# Side-chain edits to a minibinder against a DUF669 domain-containing protein

The starting design is an 82-residue minibinder with three helices, modelled against a DUF669 domain-containing protein from Planococcaceae. All structures and binding outcomes here are computer predictions, not measurements.

Target sequence: MGFKINFDEENTSKGFELVEEGKYEATILNAKAEVFEGNPNIAFDVEIRSDVNQPHQGAKVLFNTLYLTSTVEEYKENTEKKRNSFLVACGYKGKQNLDLDEVVRNILGKSVLVYIKHKPSKKDPNQKFANVSFVAESKVNPPVPQGPPIVVGDDDLPF

Starting binder sequence: SEELISRLEFFIEKALYFMQNRASMSEEERREMLRQLKNEFEELKGAYLKSPPPVFEPDSPDPEEKVGYYYQFARRVIERLQ

Here is the predicted structure of the unmutated complex.
């Protein structure tokens, strides 16, 4: 028995590639509660799902922020609406009070639809950082269990 | 300011390059690069704290909110490298 390596120079891990602007099915990889200048937020990473036919499979978009509220009244309503949309995308339902530490643990591994935007640089238009600008409910069924059910083709069935 | 944003962008690019490529570096190279990045970040932190921006929206055109975005990004990158 000889094992043959199916080598493809172009089918390699790409590391930190720049994800183009658009919508992608993704998985939440990491989440951490933080406070920045008095504003509570969730820091999170996502990975573009490889089990969905889309560009950038396996690529990661790191260091995203979900603000939970705002100390600036002008921004508060929109910030909290985006937060609620994120939580709905992660499976939360109804009207309830949520513990932030439990939320952070519960959203890990969730499948969501992420909107990717680039932050422009006025100094160098080729110097860009992708970020998640919005998170919506996934439009694709979750990953199925591996393999079909084992078929018991058995002529020994009783009777 | 735009100068601080540019310094933060440059720092982030350098730190992400290190994060991506550190597995192929020697222990000595990794130690020295991390030391340099830590020192550079402390200078950027000092500059940021002298004139911190208000809370920002990710899509806001306000330059002061963009400085906060890049500072948070830079801080998170250096924290993950440690």
């Amino acid at each position: 028995m000889g094992f043959k390596i199916n080598f493809d120079e172009e089918n390699t891990s790409k590391g930190f590639e720049l994800v183009e602007e658009g919508k992608y099915e993704a998985t939440i990889l990491n989440a951490k509660a933080e406070v920045f200048e008095g504003n509570p937020n969730i820091a999170f990473d996502v990975e573009i799902r490889s089990d969905v036919n889309q560009p950038h499979q396996g690529a990661k978009v790191l260091f995203n922020t979900l603000y939970l509220t705002s100390t600036v009244e002008e921004y508060k309503e929109n910030t909290e609406k985006k937060r609620n949309s994120f939580l709905v995308a992660c499976g939360y339902k109804g009207k309830q009070n949520l513990d932030l530490d439990e939320v952070v643990r519960n959203i890990l591994g969730k499948s969501v639809l992420v909107y990717i935007k680039h932050k422009p640089s006025k100094k160098d238009p080729n110097q860009k950082f992708a970020n998640v600008s919005f998170v919506a409910e996934s439009k694709v069924n979750p990953p199925v269990p591996q393999g079909p059910p084992i078929v018991v083709g058995d002529d020994d069935l009783p009777f | 300011s735009e100068e601080l944003i540019s310094r933060l962008e440059f720092f982030i690019e350098k730190a992400l390059y290190f994060m991506q490529n550190r597995a192929s570096m020697s222990e000595e190279e990794r130690r020295e690069m991390l030391r340099q990045l830590k020192n550079e970040f402390e200078e950027l932190k000092g500059a940021y704290l002298k004139s911190p921006p208000p809370v920002f929206e990710p899509d806001s055109p306000d330059p002061e909110e963009k400085v906060g975005y890049y500072y948070q990004f830079a801080r998170r990158v250096i924290e993950r490298l440690q």

The binder's third helix lies across the target's strands and the adjoining Phe63. Its first helix reaches target Phe16 at one end and the segment from Ser121 to Phe129 at the other, while the loop after the second helix meets target Phe36, Tyr67 and Tyr75. Each design below edits the baseline, the best binder found up to that point.

## The first and third helices

The first design changes glutamate 9 to aspartate and glycine 68 to valine. Binder Glu9 hydrogen-bonds to target Ser121 and rests against Phe129, while Gly68 only grazes target Phe36. The pair is predicted to be harmful and is dropped. Asp9 loses the hydrogen bond, and Val68 now presses on target Phe36. Either a shortened reach or added bulk could be responsible.

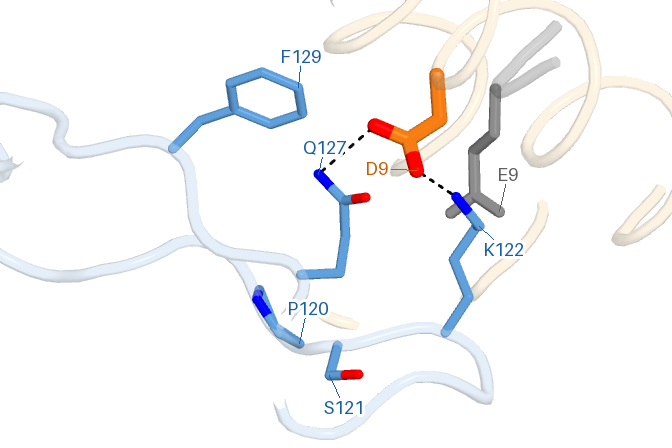
Glutamate 9 to aspartate near target Ser121, Lys122 and Phe129, with the old side chain gray, the new one orange and target residues blue. Each close-up shows one of several predicted models, with close polar atoms joined by dashes; a bond that most other predictions lack is treated as absent in the text.

Next, glutamate 13 to asparagine is combined with glutamate 65 to tyrosine. Glu13 hydrogen-bonds to target Gln127, and Glu65 just brushes target Tyr75. Predicted affinity is far lower. No reliable binding arrangement emerges, so there are no new contacts to inspect, and the loss cannot be assigned to either edit.

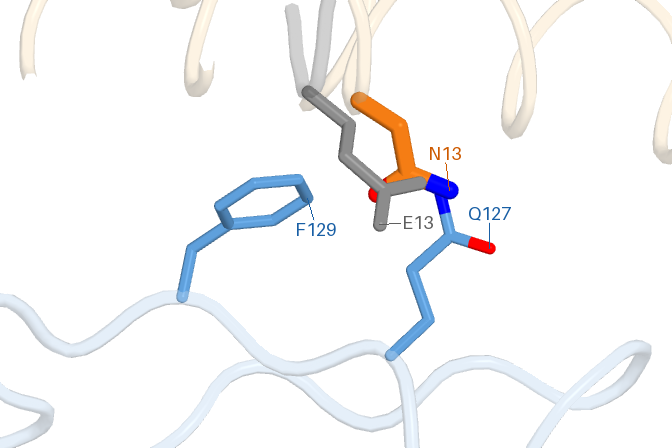
Glutamate 13 to asparagine, overlaid on the baseline pose beside target Gln127 and Phe129.

Another design changes proline 52 to tyrosine and arginine 76 to tyrosine. Pro52, in the loop, scarcely meets target Glu37. Arg76 forms a salt bridge with target Glu34, hydrogen-bonds to Asn41 and Thr65, and lies against Ala43 and Phe63. This is expected to be a much weaker binder, and its placement is uncertain. Losing the arginine's network is a plausible cause, although the loop edit may contribute.

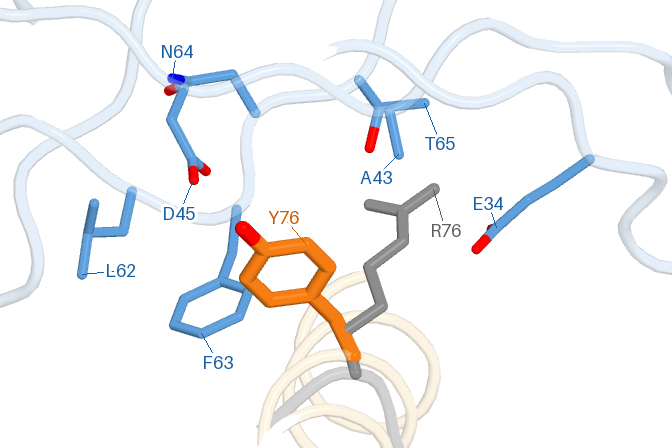
Arginine 76 to tyrosine, overlaid on the baseline pose among target Glu34, Ala43, Phe63 and Thr65.

Changing arginine 76 to glutamate, with no other edit, reverses the charge facing target Glu34. The edit is predicted to be very harmful, and the binder finds no convincing position. Glutamate would probably repel Glu34, and it cannot donate the hydrogen bonds that arginine offers.

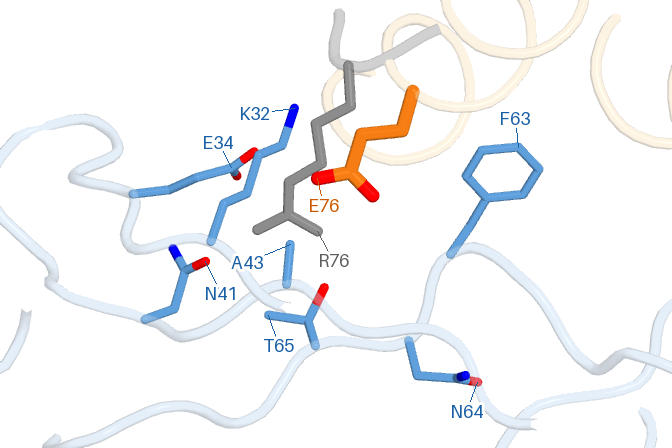
Arginine 76 to glutamate, with target Glu34, Asn41, Phe63 and Thr65.

## The loop and neighboring helix positions

In the loop, the next edit is glutamate 57 to leucine. Glu57 lies against target Tyr75 and hydrogen-bonds to Thr79. The edit is predicted to be harmless but brings no gain, so the baseline stands. Leu57 keeps the contact with the tyrosine ring and gives up the hydrogen bond, suggesting that this bond is dispensable.

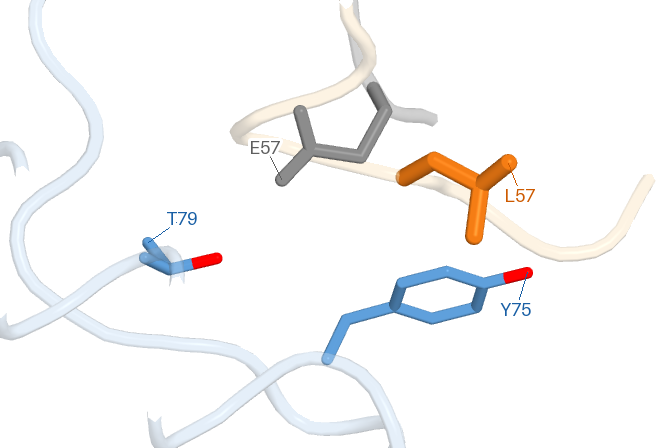
Glutamate 57 to leucine beside target Tyr75 and Thr79.

Phenylalanine 56 to aspartate is then paired with arginine 80 to phenylalanine. Phe56 nestles against target Phe36 and Tyr67, while Arg80 forms a salt bridge with target Asp45 and leans on Phe63. Predicted affinity falls steeply, and the complex cannot be modelled with confidence. An aromatic contact and a charge pair are removed together, and either loss could matter.

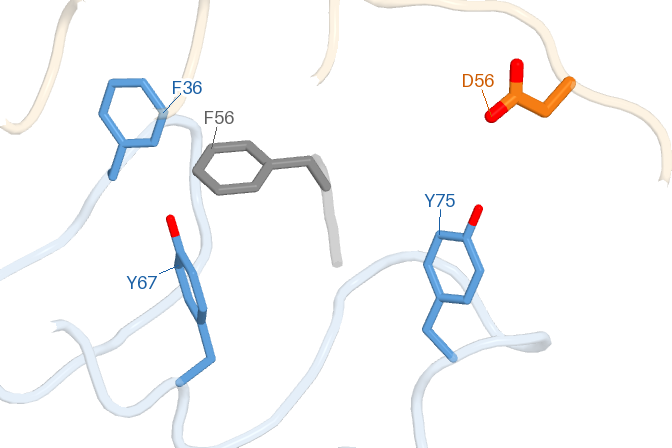
Phenylalanine 56 to aspartate, overlaid on the baseline pose near target Phe36, Tyr67 and Tyr75.

Glutamate 9 to aspartate returns, now with tyrosine 69 to aspartate. Glu9 contacts target Ser121 and Phe129, and Tyr69 rests on target Lys119. Predicted affinity is about the same, and neither edit is kept. Asp9 still reaches target Phe129, while Asp69 hydrogen-bonds to target Tyr67. That new bond may offset the lost contacts, or both positions may simply be tolerant.

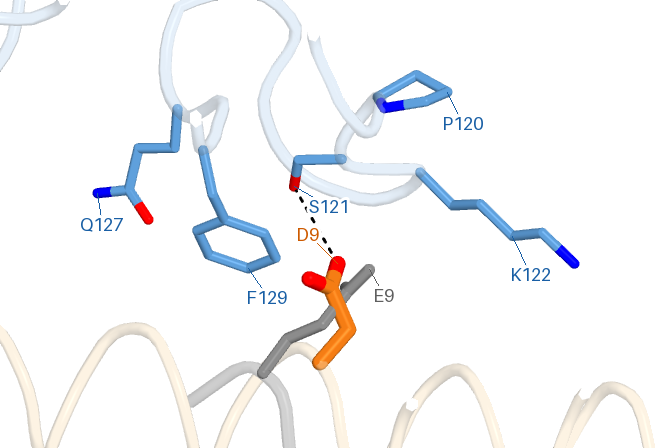
Glutamate 9 to aspartate, with target Ser121, Lys122 and Phe129.

## Around target Phe63 and the central strands

The following design changes methionine 19 to leucine and valine 77 to isoleucine. Both original residues touch target Phe63, and Met19 also reaches target Phe16. The result is expected to be a stronger binder and becomes the baseline. Leu19 and Ile77 both sit against Phe63, though Leu19 no longer meets Phe16. Elsewhere, binder Tyr69 and Gln72 gain hydrogen bonds to target Asn131 and Asn41, respectively, while Glu9 loses its bond to target Ser121. A better hydrophobic fit around Phe63 may reseat the helices, but neither edit can be credited alone.

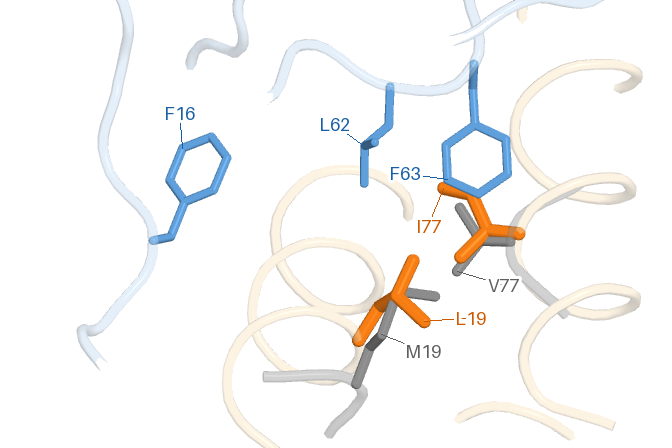
Methionine 19 to leucine and valine 77 to isoleucine, with target Phe16, Leu62 and Phe63.

On this baseline, the next edit is glutamate 64 to aspartate, at a third-helix position with no persistent target contact. It is predicted to be helpful and is carried forward. Asp64 also stays clear of the target, so contacts do not explain the gain. Aspartate often stabilizes the start of a helix, which is one possibility here.

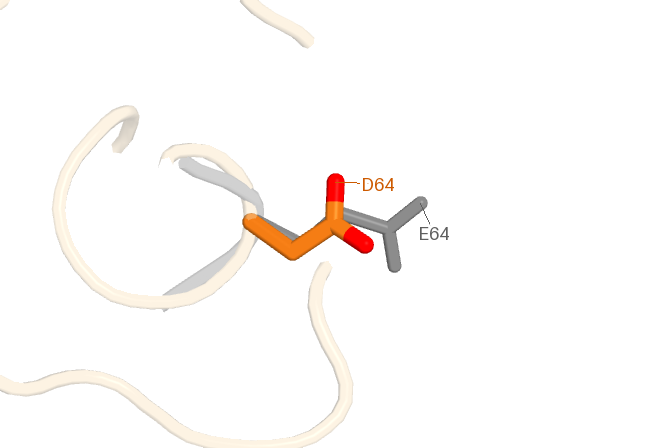
Glutamate 64 to aspartate, with no target residue close enough to be drawn.

Back in the loop, one design changes phenylalanine 56 to valine. In the current baseline, Phe56 touches target Phe36, Glu37, Asn39 and Tyr67. Predicted affinity is much lower. Val56 makes only a glancing contact with Tyr67, and binder Gln72 loses its bond to target Asn41. Valine is hydrophobic but appears too small to stand in for the ring.

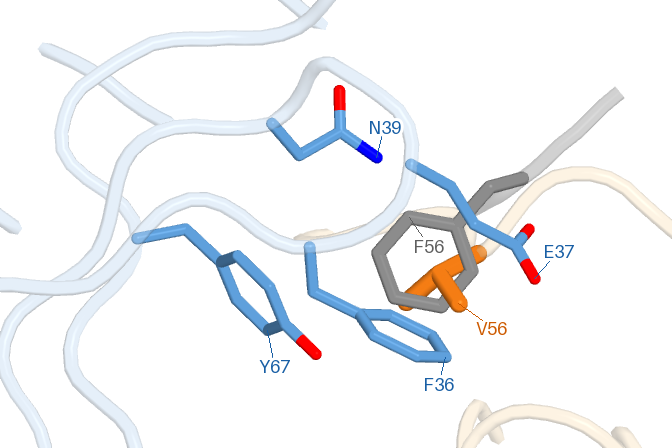
Phenylalanine 56 to valine among target Phe36, Glu37, Asn39 and Tyr67.

Arginine 80 to tyrosine replaces the residue that pairs with target Asp45 and covers part of Phe63. A weaker binder is expected, and the edit is set aside. Tyr80 keeps the Phe63 contact and hydrogen-bonds to target Glu10, but the salt bridge is gone. The neutral hydrogen bond seems a poor exchange for the charge pair.

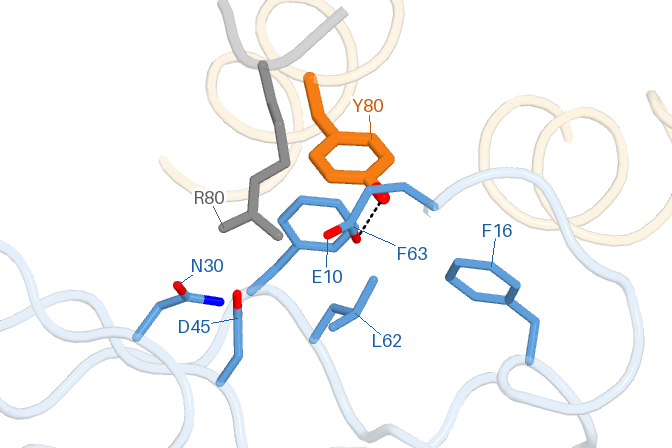
Arginine 80 to tyrosine, with target Glu10, Asp45 and Phe63.

Leucine 19 to isoleucine is tried together with arginine 76 to methionine. Both original residues touch target Phe63, and Arg76 also holds target Glu34, Asn41 and Thr65. The combination is predicted to be very harmful. Ile19 and Met76 still meet Phe63, but the arginine's polar contacts vanish and the binder shifts on the target. Methionine's inability to supply those contacts is the likelier cause, although the edits are not separated.

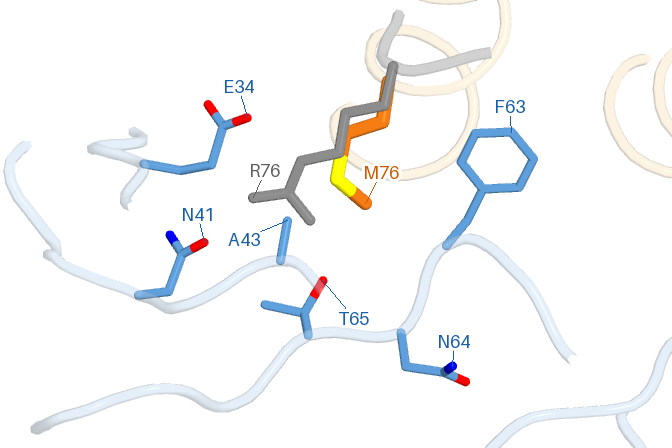
Arginine 76 to methionine, with target Glu34, Asn41, Phe63 and Thr65.

## The rim and the aromatic contacts

A further design combines glutamate 13 to serine with glutamate 57 to lysine. Glu13 now rests against target Gln127, while Glu57 hydrogen-bonds to target Ser70 and touches Tyr75. Predicted affinity drops sharply, and no dependable pose is found. Serine may be too short to reach Gln127, or a positive charge may disturb the loop; this pair cannot distinguish the two.

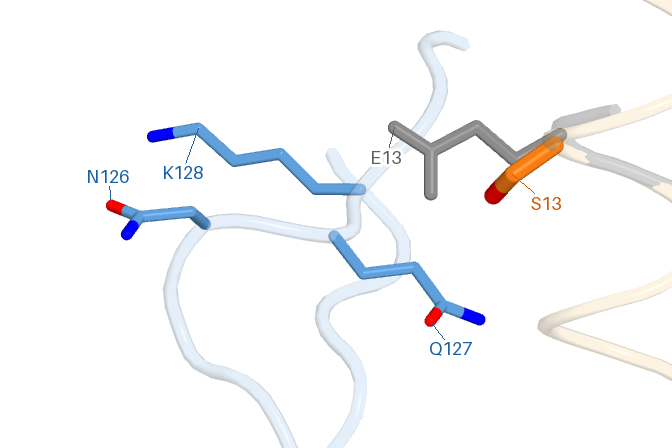
Glutamate 13 to serine, overlaid on the baseline pose near target Asn126, Gln127 and Lys128.

Phenylalanine 56 to tyrosine adds a hydroxyl to the ring that sits among target Phe36, Glu37, Asn39 and Tyr67. The design is expected to be a far weaker binder. Tyr56 touches the same four residues, so its contacts do not account for the loss, though distant binder Asn21 lets go of target Gly15. The hydroxyl may be hard to accommodate, which would imply a site selective for both size and polarity.

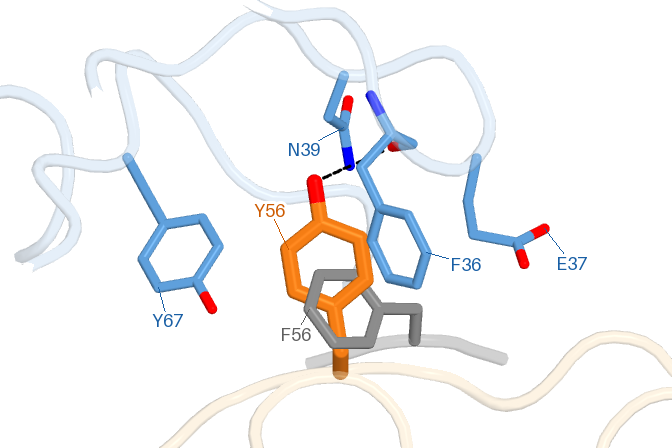
Phenylalanine 56 to tyrosine among target Phe36, Glu37, Asn39 and Tyr67.

Arginine 76 to tryptophan puts a large ring in place of the side chain linking target Glu34, Asn41, Thr65 and Phe63. Much lower affinity is predicted, with no trustworthy arrangement of the two chains. Alongside the glutamate, tyrosine and methionine designs, this suggests that the site needs arginine's combination of reach, positive charge and hydrogen-bond donors.

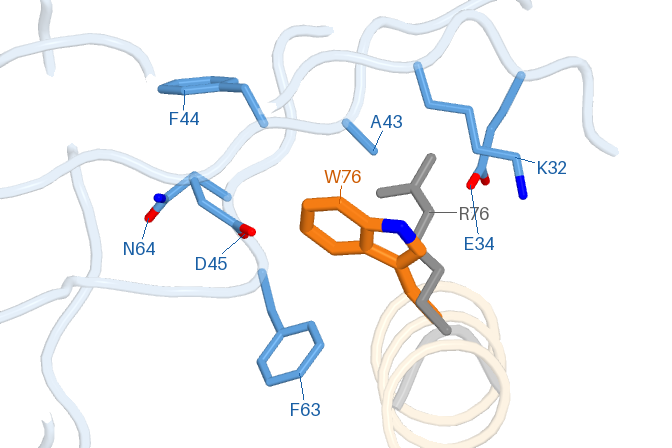
Arginine 76 to tryptophan, with target Glu34, Ala43, Asp45 and Phe63.

Tyrosine 69 to phenylalanine removes the hydroxyl from a residue that hydrogen-bonds to target Asn131 and lies against Tyr67 and Lys119. The edit is predicted to be essentially neutral, and the baseline is retained. Phe69 keeps only the Lys119 contact. As the earlier aspartate also suggested, the tyrosine's particular contacts seem to matter little.

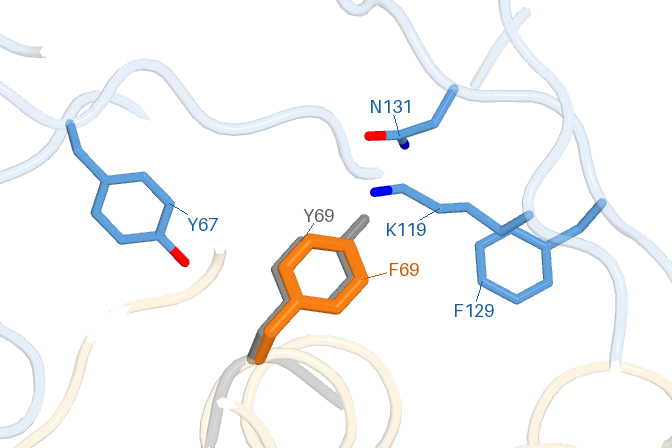
Tyrosine 69 to phenylalanine, with target Tyr67, Lys119 and Asn131.

Glutamate 9 to aspartate is now made alone, in a baseline where Glu9 only skims target Pro120 and Phe129. Predicted affinity hardly moves, and the edit is not adopted. Asp9 lightly touches target Lys122 instead. This tolerance points toward Val68 as the source of the first design's loss, though the baseline has changed since then.

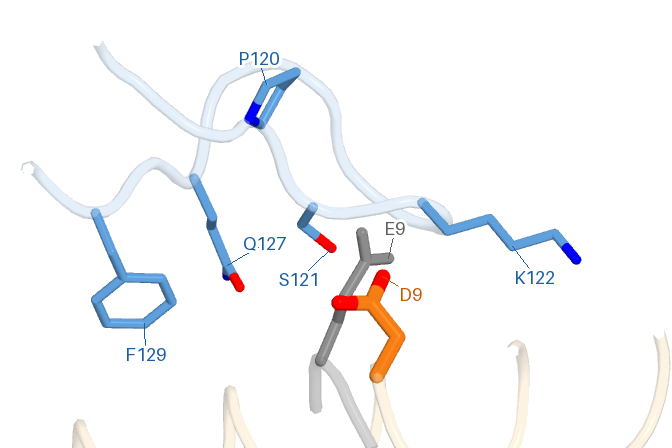
Glutamate 9 to aspartate near target Pro120, Lys122 and Phe129.

Glutamate 13 to phenylalanine is combined with proline 54 to lysine. Glu13 lies against target Gln127, while Pro54, in the loop, has no lasting target contact. Predicted affinity is higher, and both edits are kept. Phe13 rests on Gln127, and Lys54 remains off the interface. Binder Glu3 gains a salt bridge with target Lys123, and binder Tyr17 now meets target Phe16. The ring may help seat the first helix, but an effect of Lys54 on the loop is also possible.

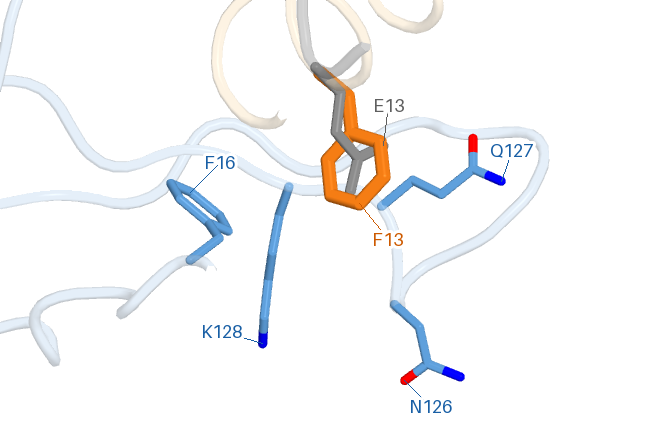
Glutamate 13 to phenylalanine, with target Phe16, Gln127 and Lys128.

## The resulting interface

That design is the best overall. It carries Phe13, Leu19, Lys54, Asp64 and Ile77, has a confidently modelled interface, and is expected to be a far stronger binder than the starting design.

Final binder sequence: SEELISRLEFFIFKALYFLQNRASMSEEERREMLRQLKNEFEELKGAYLKSPPKVFEPDSPDPDEKVGYYYQFARRIIERLQ

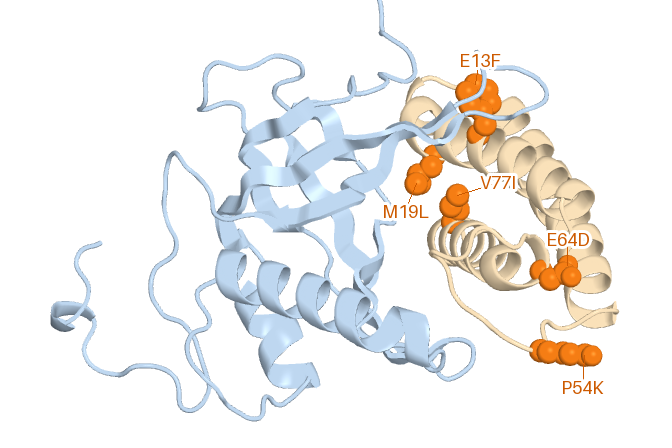
The whole final complex, with the target pale blue, the binder pale orange and side chains that differ from the start shown as orange spheres.

The predictions favor a binder that surrounds target Phe63 with hydrophobic side chains, here Leu16, Leu19, Phe73 and Ile77, and meets the nearby acids with arginines. Binder Arg76 appears central, pairing with target Glu34 and hydrogen-bonding to Asn41 and Thr65. Binder Arg80 is favored over tyrosine opposite target Asp45. In the loop, the predictions favor phenylalanine at position 56, against target Phe36 and Tyr67.

At the margins, they favor Phe13 beside target Gln127, tested only together with Lys54, and Asp64 away from the interface. Binder positions 9 and 69 appear tolerant, and position 57 accepts leucine. The changes to avoid, by these predictions, are acidic, aromatic or aliphatic replacements for Arg76, loss of the charge at position 80, a smaller or more polar residue at position 56 and, less certainly, added bulk at position 68.